Q: What is the target, and where does the binder sit on it? These are the starting sequences.

Target: MASVNPPKNTQNEQETLFEFPCKFPVKAMGRDEKSLEALVTGIVLRHAELWMDEPVTTIPSSSGTYLSVTVTIEATSKPQLDRIYQDLTDCEQVLIAL

Nanobody: QVKLEESGGGLVQAGRSLRLSCAASEHTSDKYSMGWFRQAPGKERESVAVIRRSGGSTSYADSVKGRFTISRDNAKKTLYLQMNSLKPEDTAVYYCAARRYGTADWGSWGQGTQVTVSS

The two are predicted to dock like this:
């Protein structure tokens, strides 16, 4: 992260504070179904590439009801991230995108 | 799929430089991210450097940042790793690999080339 920061830290100053490219863990949560990891991975990788050799990870809840999928990418711009999160939000199987 | 062949490894004195090459059987610049990986004896293979598809960025492991440079020559279908200021800790078999865009897996690998850095 290079830039800091002069007018630091207000929510609407993010573009002046972001350092791209950067390592960015995209997380999506949904119900435990076999397709969730593949759906999330496919959505994210339409717009981005994995950060080096970072594996896609999936952590199930103890009950098996929910999954949290993490796809760690090289983020190259805010519009790229916005598009990823919009597509995740549009995916019915994704309950939360972080 | 794409076939990869590394060359340029060898024995080199610490502090010196070495350049690795990876010949690809097809053009890679618009379809693949390319990477260099290494595996030292008794250790797991680790990523060293990645260069993304045409116009894309490069990324490096912290242990090599500032010393190693990944590049490619698209006309020659060749990926390079310039390794400067080599240290004994850089001793490993170095592998070239390709990952098709839109996938998570490194699906093509070279055979590896040995780099040994002596004190």
């Amino acid at each position: 992260m290079a830039s800091v920061n002069p007018p630091k830290n207000t929510q609407n100053e993010q573009e002046t504070l972001f350092e791209f490219p950067c390592k960015f863990p995209v997380k999506a949560m949904g119900r435990d179904e076999k397709s969730l990891e593949a759906l999330v991975t496919g959505i994210v990788l339409r717009h981005a590439e994995l950060w080096m050799d970072e594996p896609v990870t999936t952590i199930p809840s103890s009950s098996g009801t929910y999954l949290s999928v993490t796809v760690t990418i090289e983020a190259t711009s805010k519009p790229q991230l916005d598009r990823i999160y919009q597509d995740l939000t549009d995916c019915e199987q994704v309950l939360i995108a972080l | 799929q794409v076939k990869l062949e590394e060359s340029g490894g060898g024995l080199v004195q610490a502090g010196r430089s070495l350049r690795l090459s990876c010949a690809a059987s097809e053009h890679t610049s618009d379809k693949y991210s390319m990477g260099w990986f290494r595996q030292a004896p008794g250790k797991e293979r680790e990523s060293v450097a990645v260069i993304r598809r045409s116009g894309g960025s490069t990324s490096y492991a912290d242990s090599v940042k500032g010393r190693f440079t990944i590049s490619r020559d698209n006309a020659k279908k060749t990926l390079y790793l310039q390794m400067n200021s080599l240290k004994p800790e850089d001793t490993a078999v170095y592998y070239c690999a390709a990952r098709r865009y839109g996938t998570a897996d490194w699906g093509s690998w070279g055979q590896g080339t040995q780099v040994t850095v002596s004190s």

A: The target is the UPF0250 protein HKO88_09215 from a Xanthomonadales bacterium. The nanobody is modelled against a target loop containing E49, L50, W51, M52 and D53, along with E74 on a strand, so the site mixes acidic and hydrophobic side chains. All structures and outcomes here are computed predictions, with no experiment behind them. Numbering is sequential along each chain and follows no antibody scheme.

Q: The first round is G102E, in CDR3. What happens?

A: Predicted binding is about the same, so the starting design remains the current lead. Glycine only grazes target L45, as does glutamate, and the added side chain finds no new partner.

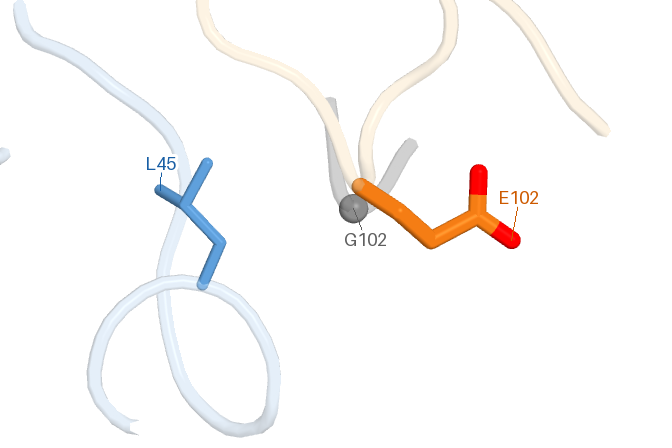
G102E beside target L45, with the old side chain in gray, the new one in orange and target residues in blue. Only one of the repeated predictions is pictured each time, with dashes for its possible hydrogen bonds; only those that persist from model to model count as bonds in the text.

Q: What about R52F+W106F, in CDR2 and CDR3?

A: The pair performs about level with the current lead in silico and is not kept. F52 still rests against target E49 and E74, but lacks arginine's salt bridge to E74 and hydrogen bond to the L50 backbone. F106 loses tryptophan's hydrogen bond to target D53 and merely brushes M52. Meanwhile, binder R53 gains a backbone hydrogen bond to target E49, and binder R99 settles against target L50, which may offset the losses.

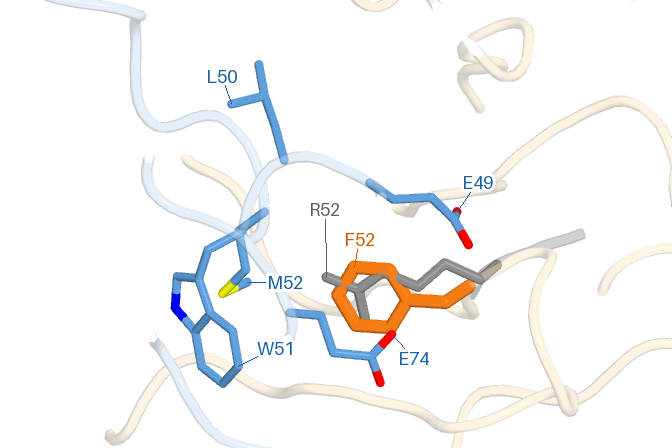
R52F with target E49, L50, W51, M52 and E74.

Q: And R52H alone?

A: It is a poorer predicted binder and is dropped. Histidine is shorter than arginine and usually neutral, so it may fail to replace the bonds to target E74 and L50 while offering nothing in return. No reliable pose emerges to check that idea.

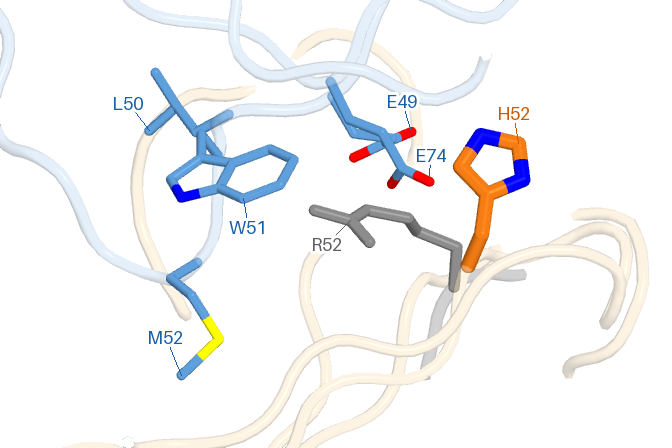
R52H near target E74 and the loop from E49 to M52.

Q: How does T103P, in CDR3, fare?

A: It underperforms in silico and is set aside. T103 has only glancing contact with target L45, and the variant cannot be placed with confidence. Proline restricts the backbone, so it might disturb the shape of CDR3.

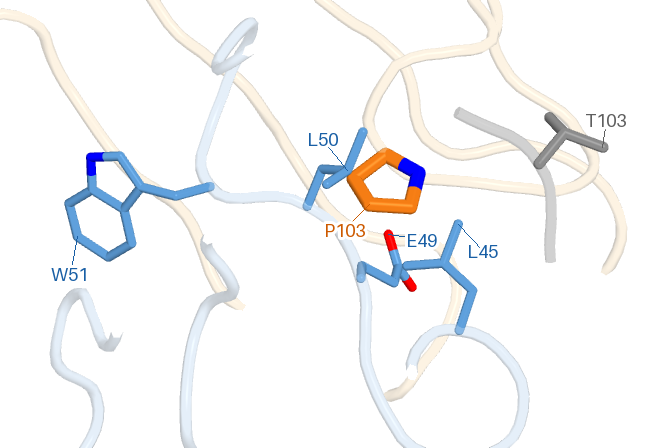
T103P laid onto the earlier design's pose, with target L45, E49, L50 and W51.

Q: What does R52T do?

A: Predicted binding is essentially unchanged, and the current lead stays. Threonine keeps the packing against target E49 and E74 without arginine's polar bonds, while binder R99 gains contact with target L50. The salt bridge therefore seems dispensable, and its loss alone cannot explain the histidine result.

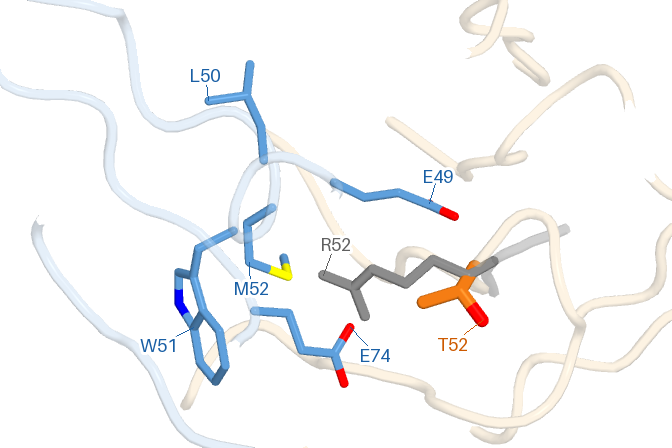
R52T among target E49, L50, W51, M52 and E74.

Q: What is the result of R99K, in CDR3?

A: The variant is predicted to bind more weakly, so arginine stays. R99 hydrogen-bonds to the target backbone at both L50 and M52. Lysine keeps the positive charge, but its single amino group may be unable to span the two sites as arginine's broad guanidinium does. The variant's pose is too uncertain to confirm this.

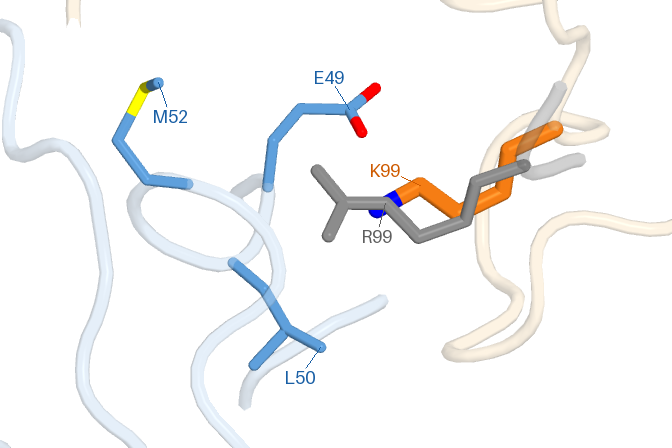
R99K with target E49, L50 and M52.

Q: What comes of R52L+R100E?

A: The modelled interface improves, and this becomes the current lead. L52 gives up arginine's polar bonds but lies against target M52 as well as E49 and E74. Binder S47, in the framework, gains contact with target D53, and the binder R53 backbone bonds to target E49.

Leucine is a plausible partner for a hydrophobic methionine. Position 100, in CDR3, has no lasting target contact before or after, but the edits arrive together, so neither can take the credit alone.

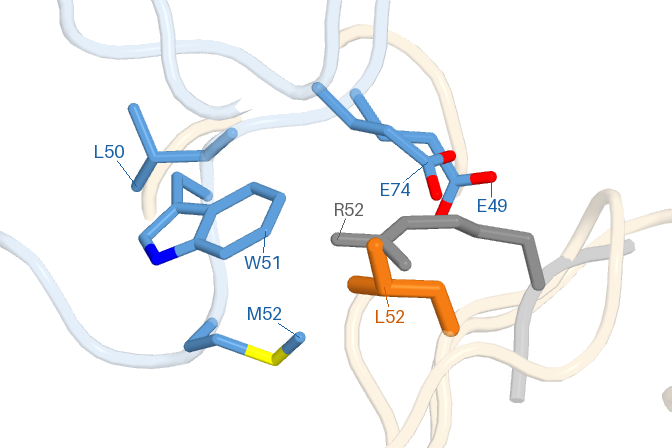
R52L with target E49, L50, W51, M52 and E74.

Q: How does S59W, in CDR2, compare with that design?

A: It is predicted to destabilize the complex severely and is discarded. Serine sits against target M52. With tryptophan the nanobody adopts a different pose, where W59 hydrogen-bonds to the target A38 backbone and meets T41, G42 and L45. The large ring may not fit the original arrangement, and its new contacts apparently do not compensate.

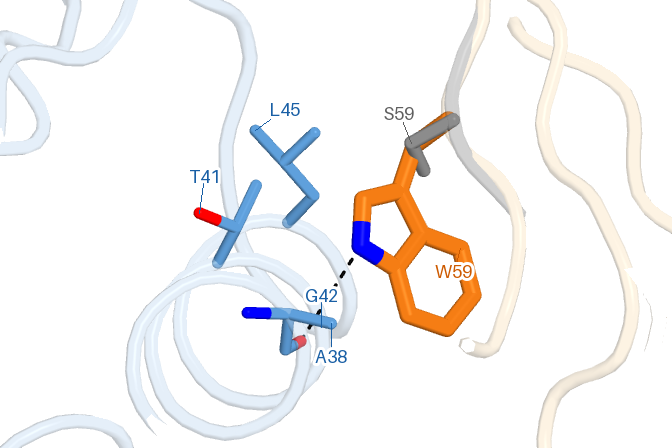
S59W with target A38, T41, G42 and L45, the old binder laid onto the new pose.

Q: And T58S+W106P, in CDR2 and CDR3?

A: This is a far poorer predicted binder, and neither edit is kept. In the current lead, T58 just skims target M52 and W106 hydrogen-bonds to target D53. Proline cannot donate that bond and may distort CDR3, but with two edits and no dependable pose, the cause stays open.

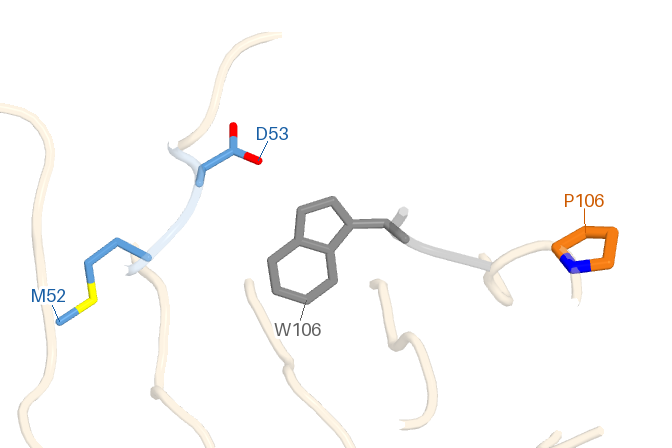
W106P laid onto the earlier design's pose, with target M52 and D53.

Q: What happens with R53H, in CDR2?

A: The modelled interface deteriorates, and the current lead stands. Histidine retains the backbone hydrogen bond to target E49, and replaces arginine's salt bridge to that residue with a hydrogen bond and packing. The contacts alone do not make clear why this exchange is unfavorable.

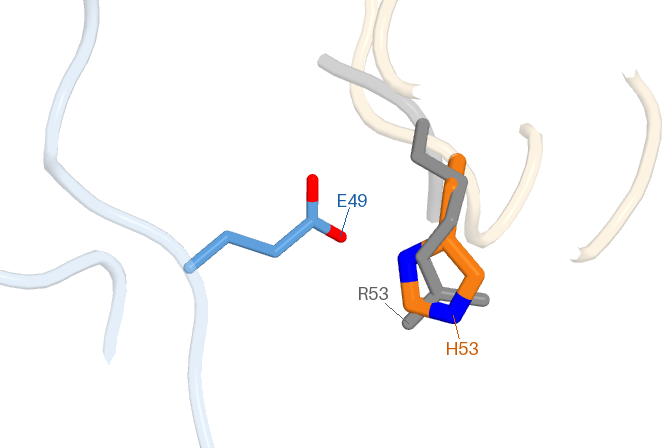
R53H beside target E49.

Q: How about Y101F, in CDR3?

A: It outperforms the current lead in silico and takes its place. Tyrosine hydrogen-bonds to the target A48 backbone and lies against A48 and E49. Phenylalanine loses that bond along with the hydroxyl, but keeps the packing and extends it to target R46. Without the polar tether, the ring may be freer to settle against the end of the helix.

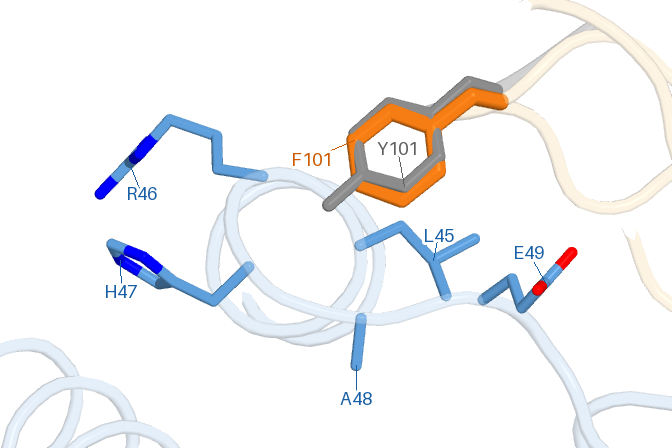
Y101F with target L45, R46, H47, A48 and E49.

Q: What does S33N+S59R give, in CDR1 and CDR2?

A: The pair is predicted to bind much more weakly and is dropped. Locally little seems amiss: N33 hydrogen-bonds to target E49 as serine does, and R59 touches target W51 in addition to M52. Elsewhere, though, binder R53 and S54 lose their backbone hydrogen bonds to target E49, and S54 loses its bond to target E74. Either larger side chain could be nudging CDR2 out of place.

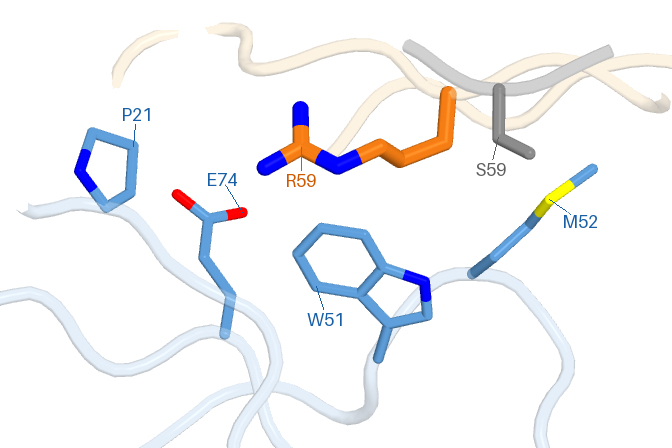
S59R with target P21, W51, M52 and E74.

Q: And S33F on its own?

A: It underperforms by a wide margin in silico, so serine remains. Phenylalanine cannot make serine's hydrogen bond to target E49, and its bulk may crowd that residue. The variant yields no trustworthy pose, so this is only an inference.

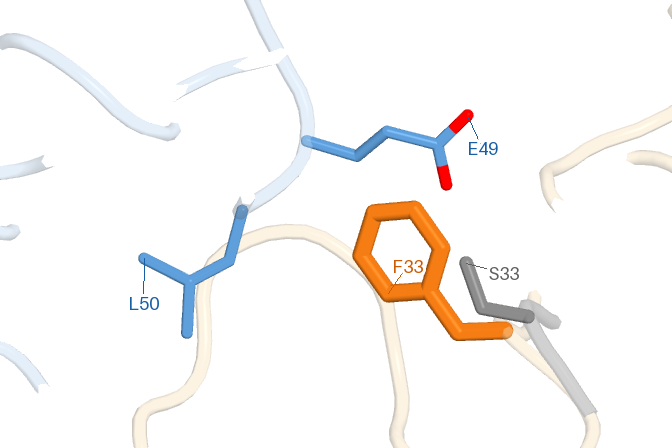
S33F laid onto the earlier design's pose, with target E49 and L50.

Q: How does R53F turn out?

A: It is a better predicted binder and is carried forward. In the design it replaces, R53 holds target E49 only through a backbone hydrogen bond. Phenylalanine preserves that bond and adds packing against E49. The backbones of binder G55 and S57 also gain hydrogen bonds to target E74, and S57 meets target W51. The ring may help seat CDR2 in a way that the smaller, more polar histidine does not, although the two are tried on different leads.

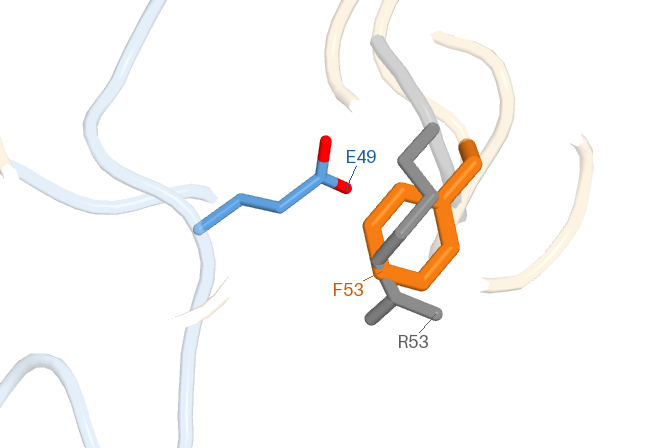
R53F beside target E49.

Q: What about F53Y at the same position?

A: The modelled interface deteriorates sharply, and F53 stays. Tyrosine makes the same contacts with target E49, but binder L52 and S57 lose touch with target W51, and binder G55 loses its bond to target E74. The extra hydroxyl may shift the loop, though the contacts do not fully explain so large a drop.

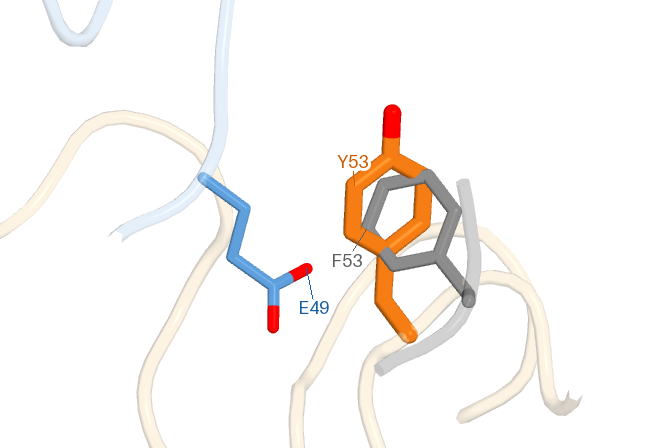
F53Y beside target E49.

Q: What is the effect of G55Y, also in CDR2?

A: It is predicted to stabilize the complex and becomes the current lead. Glycine's backbone bond to target E74 gives way to tyrosine packing against target P21 and T76. Binder L52 and S57 lose contact with target W51, and the S57 backbone no longer bonds to E74. The new surface covered by the ring appears to outweigh those losses.

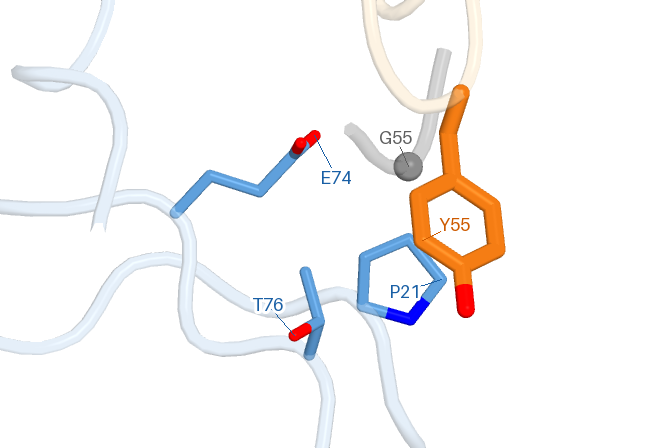
G55Y with target P21, E74 and T76.

Q: Which design is best overall?

A: The one carrying R52L+R53F+G55Y+R100E+Y101F. It is predicted to bind far more tightly than the starting nanobody, and its interface is modelled with confidence.

Final sequence: QVKLEESGGGLVQAGRSLRLSCAASEHTSDKYSMGWFRQAPGKERESVAVILFSYGSTSYADSVKGRFTISRDNAKKTLYLQMNSLKPEDTAVYYCAAREFGTADWGSWGQGTQVTVSS

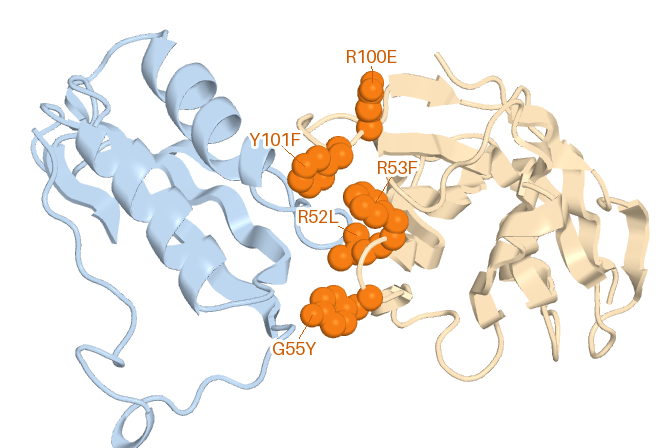
The whole final complex, with the target in pale blue, the binder in pale orange and the side chains that differ from the start as orange spheres.

Q: What does this target want from a binder?

A: The predictions favor hydrogen bonds to the target loop, surrounded by hydrophobic packing. Target E49 is the hub: binder S33, S54 and the F53 backbone bond to it, while L52, F53 and F101 lie against it. Binder R99 holds the target backbone at L50 and M52, W106 bonds to target D53, and S57 bonds to target E74.

Despite the acidic site, the predictions prefer phenylalanine to arginine at binder position 53, and accept leucine at 52, which is tried only alongside R100E. They also favor phenylalanine at 101, tyrosine at 55 to reach target P21 and T76, and small serines at 33 and 59. They count against histidine at 52 or 53, tyrosine at 53, lysine at 99, bulky rings at 33 or 59, and proline at 103 and possibly 106.